# Substitutions in a minibinder against SdhE

The starting design was a 78-residue minibinder set against the FAD assembly factor SdhE from Geovibrionaceae.

Starting design: MEVRKTVGDFDYLFRAIAEGNELTSTAVVISKKGKTRTYEMRLRISPSKMKRAFEYFQNNVIRLVQKGEENFELFDDQ

Target: MDKIEMLKKKAIFQAARRAMLENEIFLREYVTNFLPESYGEEELVRLNVLLEKIFDNDLFDVVMGNKMPEQFEGLYDLDLLQDISAFAWKHRELIKERDNKKL

This is the structural model for those sequences.
Amino acid sequence: MDKIEMLKKKAIFQAARRAMLENEIFLREYVTNFLPESYGEEELVRLNVLLEKIFDNDLFDVVMGNKMPEQFEGLYDLDLLQDISAFAWKHRELIKERDNKKL
Amino acid sequence: MEVRKTVGDFDYLFRAIAEGNELTSTAVVISKKGKTRTYEMRLRISPSKMKRAFEYFQNNVIRLVQKGEENFELFDDQ
Repeated sequence: MDKIEMLKKKAIFQAARRAMLENEIFLREYVTNFLPESYGEEELVRLNVLLEKIFDNDLFDVVMGNKMPEQFEGLYDLDLLQDISAFAWKHRELIKERDNKKL
Repeated sequence: MEVRKTVGDFDYLFRAIAEGNELTSTAVVISKKGKTRTYEMRLRISPSKMKRAFEYFQNNVIRLVQKGEENFELFDDQ
């Protein structure tokens, strides 16, 4: 298994461990299927650091659109958080469709 | 704070560590076969809300484990 694939699997593991459902749903989909093609080893190392560091309610606010990533400048890797926010914004309807079918 | 629960085929050990306005909630989940998995939730939250947040975490972990037994097999066995 090459290093990039190992780092992706680590990120998927981190996403799956989240006990806040919205964070788990968005992160798992993002790291599994929607990482930017430009992400190499360096970006994936940084991503895993971000996922380990970020408080779950901060991530929730970004993912759900309650706060912009720029409000966390200096606390978290802003470029990576902006990419997560862009994914979440673009794919919000997929999560709402899933929630309607499950409940 | 520690809470132990058994639901279905799983035992749960939940822990909460509070420092100021930071709450770290963790879970160790143990299957009948001895396989374990962990969950974590870290919040910036006022102390007055920490008890409810810890209870929320516990309920979410139980729901995830009971609903998603296949999740134990997808990622942790690599």

All structures and effects described here are unverified computational predictions.

The binder's fourth strand supplied most of the interface. Its Thr38 and Tyr39 met target Arg17, while Met41 through Arg44 ran along target Phe55, Asp56 and Asn57. Binder Arg42 paired its backbone with target Asp56, and binder Arg44 formed a salt bridge with target Asp58. From the binder's helix, Phe57 and Asn60 reached target Ala19. Farther out, binder Glu22, Asn71 and Phe75 met target Phe55, Arg28 and Ala16, respectively.

## Arg37→Met + Arg44→Ala + Val61→Tyr + Phe75→Gln

Here the four substitutions sharply lowered predicted binding, and the starting sequence remained the working design. The candidate could not be placed reliably on the target. Alanine could not reproduce Arg44's salt bridge to target Asp58, and glutamine removed an aromatic ring from beside target Ala16, but no single cause was isolated.

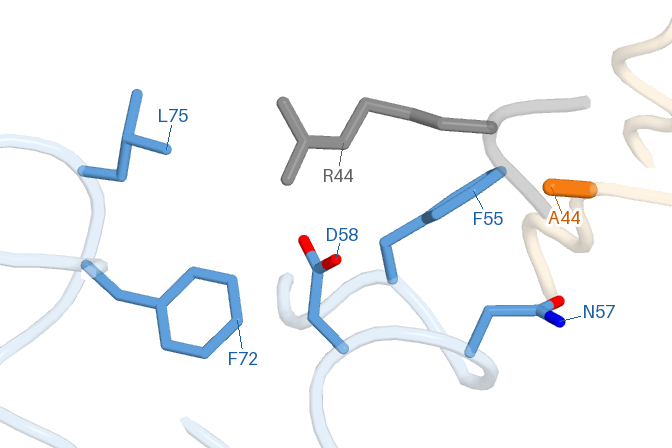
Arg44→Ala near target Phe55, Asn57 and Asp58, with the old side chain gray, the new one orange and target residues blue. The close-ups each come from a single predicted structure, whose polar contacts are dashed; a bond that most other predictions lack is treated as absent in the text.

## Met41→Ser + Leu43→Lys + Asn60→Tyr + Arg63→Glu

The predicted consequence of this set was greatly weakened binding, and it was dropped. No dependable complex emerged. Binder Met41 and Leu43 had rested against target Asp56, and Asn60 had hydrogen-bonded to the backbone of target Ala19, so both patches may have suffered together.

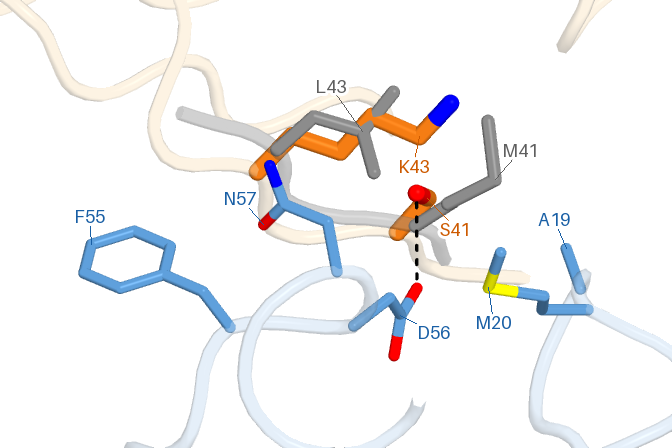
Leu43→Lys and Met41→Ser near target Ala19, Met20, Asp56 and Asn57.

## Asp76→Pro

Relative to the working design, Asp76→Pro raised predicted affinity, and it was kept. The aspartate had only grazed target Phe13, and proline made no lasting contact. Elsewhere, binder Glu40 gained backbone-to-backbone hydrogen bonds with target Arg17 and Ala19. Proline restricts backbone motion, so a stiffer loop may have helped seat the strand indirectly.

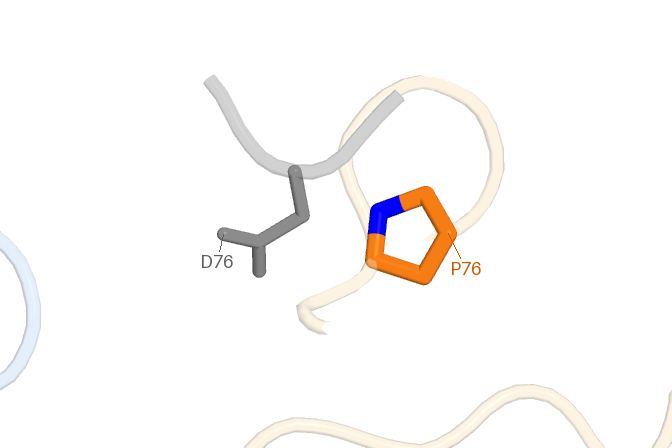
Asp76→Pro, with the old binder laid onto the new pose and no target residue close enough to draw.

## Met41→Ala + Arg42→Met + Ile45→Leu + Gln58→Met

For this variant, the interface was predicted to bind far worse, and the working design stood. Binder Met41 and Arg42 had both engaged target Asp56, whereas Ile45 and Gln58 had no persistent partners. Without a trustworthy bound structure, the loss could not be assigned to any one substitution.

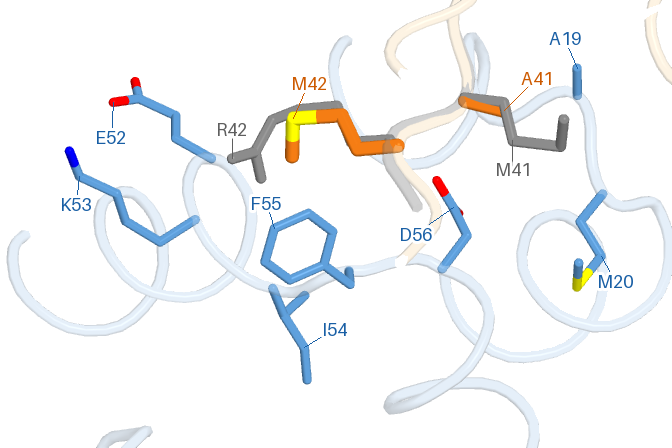
Arg42→Met and Met41→Ala near target Ala19, Met20 and Glu52 through Asp56.

## Arg37→Gln + Arg42→Pro

When this pair went into the binder, computed affinity fell steeply, and neither substitution was kept. The candidate found no convincing placement. Proline lacks an amide hydrogen and fits strands poorly, so it plausibly disrupted backbone pairing with target Asp56, although Gln37 may have contributed.

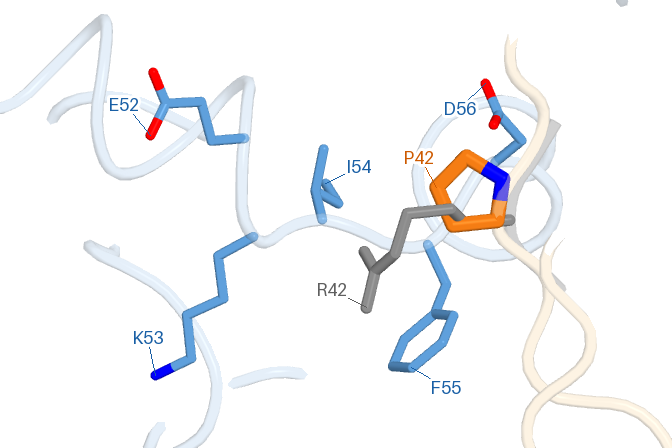
Arg42→Pro laid onto the earlier design's pose, beside target Glu52 through Asp56.

## Thr38→Glu + Met41→Arg + Leu43→Thr + Asn60→Phe

With these four in place, predicted engagement of the target was far worse, and the set was discarded. The bound arrangement was uncertain. Phenylalanine could not supply Asn60's side-chain hydrogen bond to target Ala19, and polar replacements for Met41 and Leu43 may have loosened the fit along target Asp56 and Asn57.

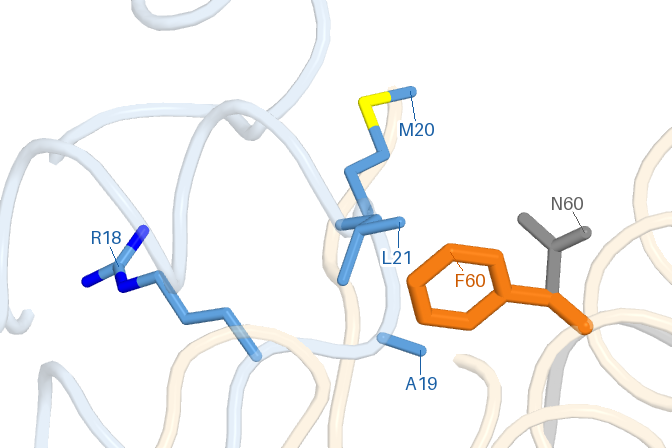
Asn60→Phe laid onto the earlier design's pose, beside target Arg18 through Leu21.

## Leu64→Lys

Here Leu64→Lys raised predicted binding and entered the working design. Leucine had leaned from the helix against target Ala19. Lysine's long, positive side chain instead hydrogen-bonded to the backbone of target Arg18 and formed a salt bridge with target Glu24. Binder Arg44 also regained its bridge to target Asp58, while binder Glu70 came near the similarly charged target Glu24. The gain could reflect the new bonds, relief of an awkward leucine fit, or both.

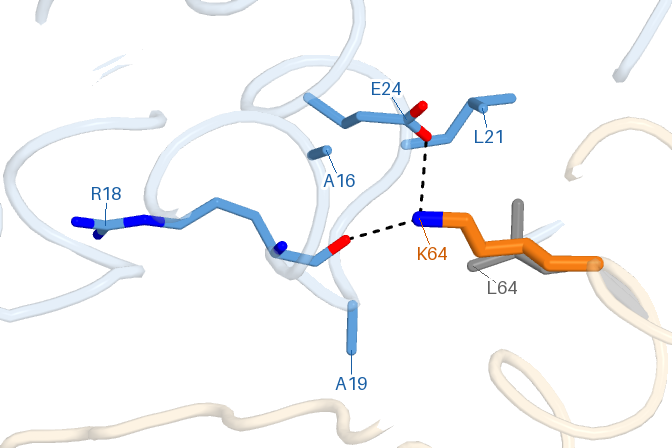
Leu64→Lys near target Arg18, Ala19 and Glu24.

## Lys64→Ile

The computed consequence of Lys64→Ile was roughly preserved binding, and lysine stayed. Isoleucine exchanged the polar bonds for contact with target Ala19, and binder Glu70 no longer sat near target Glu24. These effects may have balanced, suggesting that a salt bridge was optional at this position.

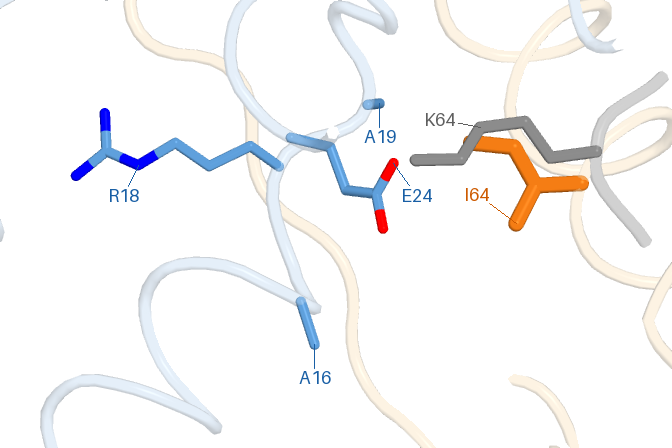
Lys64→Ile near target Arg18, Ala19 and Glu24.

## Tyr39→Asp

Relative to the working design, Tyr39→Asp neither raised nor lowered expected affinity appreciably, so tyrosine remained. Both side chains lay against target Arg17. Binder Lys64 gained a hydrogen bond to the backbone of target Ala16, and binder Arg37 was no longer close to target Arg28. This strand position apparently did not need a ring.

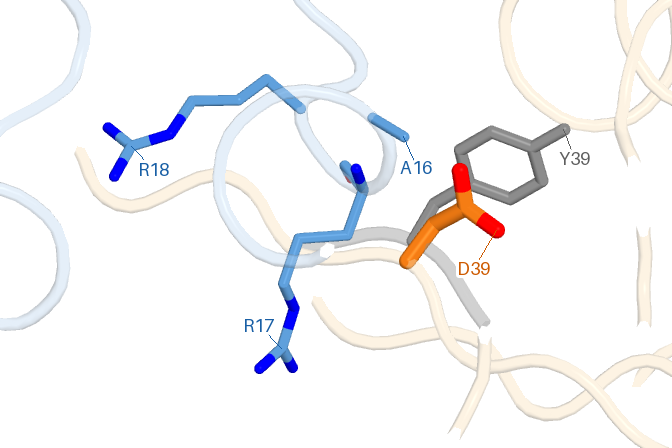
Tyr39→Asp beside target Ala16, Arg17 and Arg18.

## Thr38→Asp + Tyr39→Asp + Arg42→Met + Val61→Phe

For this candidate, the modelled interface bound far worse, and nothing was carried forward. No reliable geometry was available to explain it. Asp39 had been tolerated alone, which pointed to the other substitutions or their combination. Adjacent aspartates might have destabilized the strand, or bulky Phe61 might have crowded a spot where valine had just brushed target Ala19.

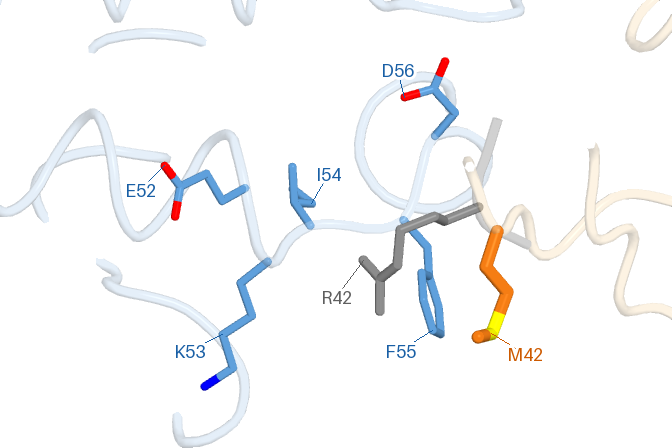
Arg42→Met beside target Glu52 through Asp56.

## Ser31→Asn + Glu40→Ile + Arg42→Met + Lys51→Arg

When these went into the binder, predicted affinity rose, and all four were adopted. Ile40 kept the backbone bonds to target Arg17 and Ala19 and added side-chain contact with that arginine. Met42 gave up hydrogen bonds to target Glu52 and Lys53 but still lay against target Phe55 and paired with target Asp56, so arginine was dispensable here.

Binder positions 31 and 51 had no regular target contact before or after. Binder Glu70 left the vicinity of target Glu24, and binder Asp77 lost contact with target Phe13. Isoleucine's preference for strands may have helped, though its contribution was not isolated.

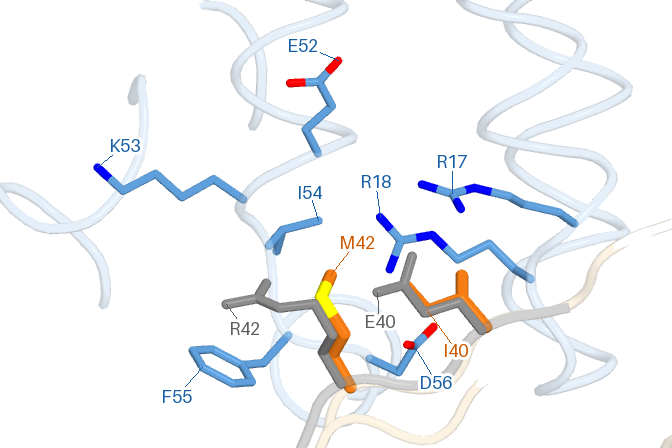
Arg42→Met and Glu40→Ile near target Arg17, Arg18 and Glu52 through Asp56.

## Arg44→Met

With Arg44→Met in place, the target was predicted to be engaged far worse, and arginine was retained. Methionine preserved the contact with target Phe55 and the backbone hydrogen bond to target Asn57, but lost the salt bridge to target Asp58. That charge pair therefore seemed to be a major anchor.

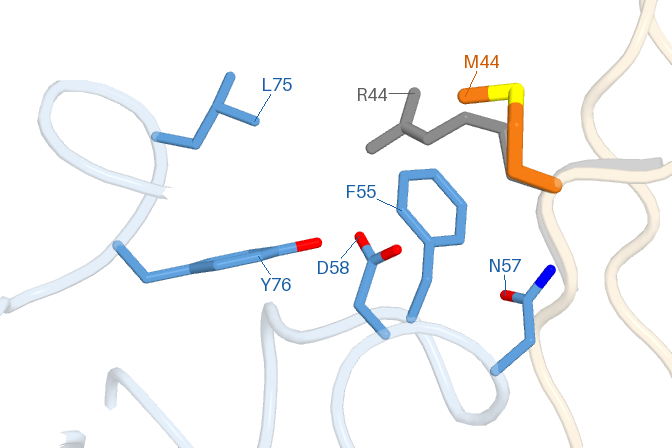
Arg44→Met near target Phe55, Asn57 and Asp58.

## Ile40→Arg + Arg44→Gln

Here the two substitutions lowered computed binding and were set aside. Arg40 formed a salt bridge and a hydrogen bond with target Glu52, but approached positive target Arg18 and lost the backbone pairing with target Arg17 and Ala19. Gln44 lacked the bridge to target Asp58. The new bonds apparently did not repay these losses.

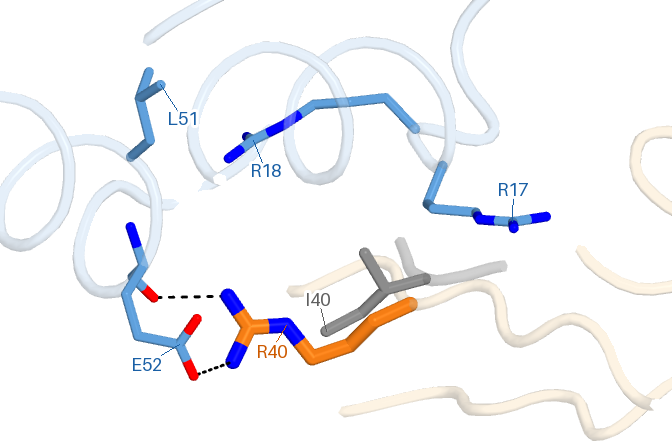
Ile40→Arg near target Arg17, Arg18 and Glu52.

## Leu23→Ile + Phe57→Met

The predicted consequence of this pair was strengthened binding, and both joined the working design. Binder position 23, on the third strand, remained without a stable target contact, and Met57 met target Ala19 as phenylalanine had. The gains lay elsewhere: binder Met41 now reached target Ala19 and Met20, and binder Leu43 reached target Asp56. Repacking within the binder may have let the fourth strand settle closer.

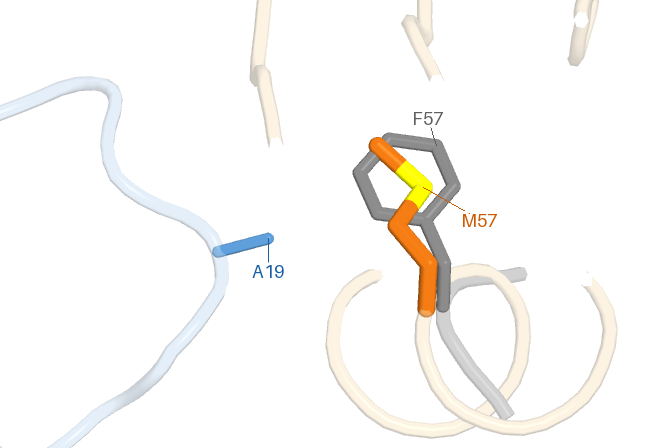
Phe57→Met beside target Ala19.

## Arg44→Lys + Arg63→Lys + Lys67→Leu + Phe75→Leu

Relative to the working design, this set lowered expected affinity and was not kept. Lys44 retained a positive charge but missed target Asp58, perhaps lacking arginine's reach. Binder Phe75 had covered target Ile12, Phe13 and Ala16, whereas leucine merely skimmed target Arg28. Binder Arg37 also lost its hydrogen bond to target Ala16. New contacts from Lys63 to target Lys102 and Leu103 evidently did not compensate.

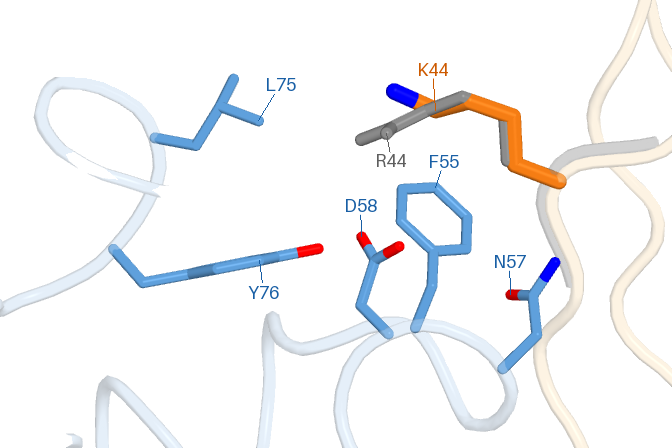
Arg44→Lys near target Phe55, Asn57 and Asp58.

## Arg37→Pro

For the Arg37→Pro variant, the interface was computed to bind far worse, and arginine stayed. No credible complex formed. Arginine had hydrogen-bonded to the backbone of target Ala16, despite lying near positive target Arg28. Proline could not make that bond and probably distorted the strand as well.

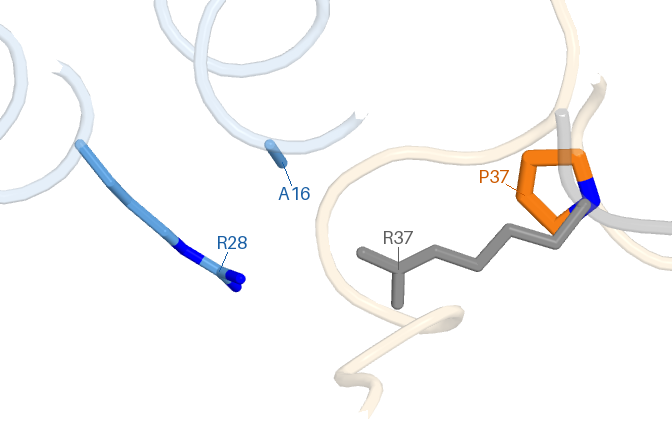
Arg37→Pro laid onto the earlier design's pose, near target Ala16 and Arg28.

## Thr38→Gln + Ile40→Gln

When both glutamines went into the binder, predicted affinity fell, and the working design was unchanged. Gln38 stayed peripheral, while Gln40 kept the backbone pairing and added a hydrogen bond to target Arg17. However, binder Met41 lost contact with target Ala19, as did binder Phe75 with target Ala16. The lost nonpolar contact may have outweighed the extra bond.

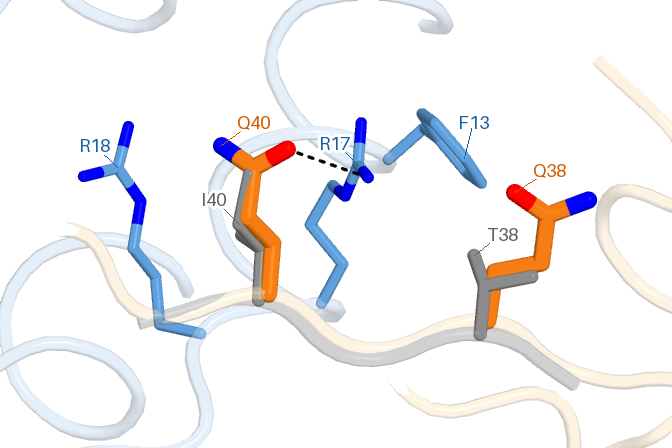
Ile40→Gln and Thr38→Gln near target Phe13, Arg17 and Arg18.

## Leu43→Thr

With Leu43→Thr in place, modelled engagement of the target was far worse, and leucine was retained. Threonine still touched target Asn57 but not Asp56, and binder Met41 lost contact with target Ala19. The shorter, more polar side chain probably filled this space poorly and loosened the neighboring fit.

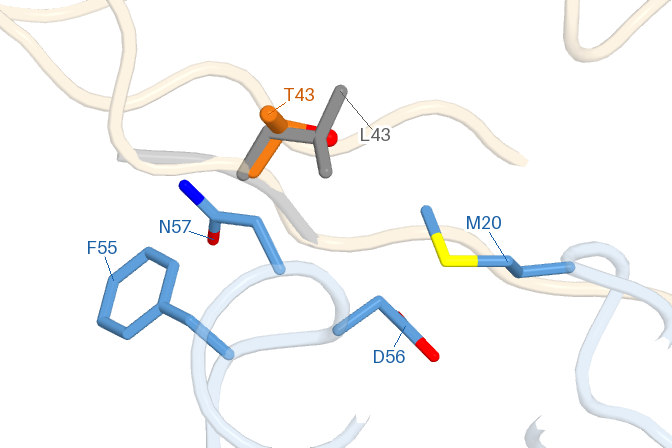
Leu43→Thr near target Met20, Phe55, Asp56 and Asn57.

## The final design

The best design carried Leu23→Ile + Ser31→Asn + Glu40→Ile + Arg42→Met + Lys51→Arg + Phe57→Met + Leu64→Lys + Asp76→Pro. It was predicted to bind far better than the start, with a confidently modelled interface.

Final sequence: MEVRKTVGDFDYLFRAIAEGNEITSTAVVINKKGKTRTYIMMLRISPSKMRRAFEYMQNNVIRKVQKGEENFELFPDQ

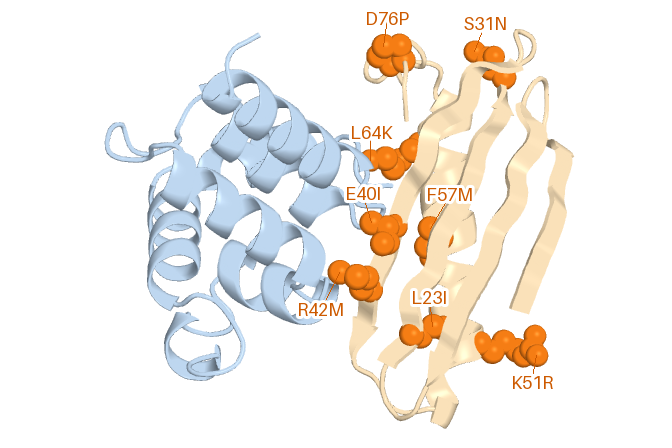
The whole final complex, with the target pale blue, the binder pale orange and side chains that differ from the start as orange spheres.

## What this target wants from a binder

The predictions favored an intact fourth strand, with binder position 40 pairing its backbone with target Arg17 and Ala19, and position 42 with target Asp56. Nonpolar Ile40, Met41, Met42 and Leu43 suited this stretch. Single substitutions gave the clearest support to leucine at binder position 43 and to arginine at 44, which bridged to target Asp58.

Around the strand, the favored design placed aromatic Phe75 against target Ile12, Phe13 and Ala16, Met57 against target Ala19, and the hydrogen-bonding Arg37 and Asn60 at the target backbone. Binder position 64 accepted lysine or isoleucine, and position 39 tyrosine or aspartate.

The predictions argued against proline in the strand, although it helped in the loop at binder position 76. They also disfavored replacing Arg44, shortening Leu43 to threonine, and combinations that bought new polar contacts at the cost of backbone pairing or close nonpolar fit.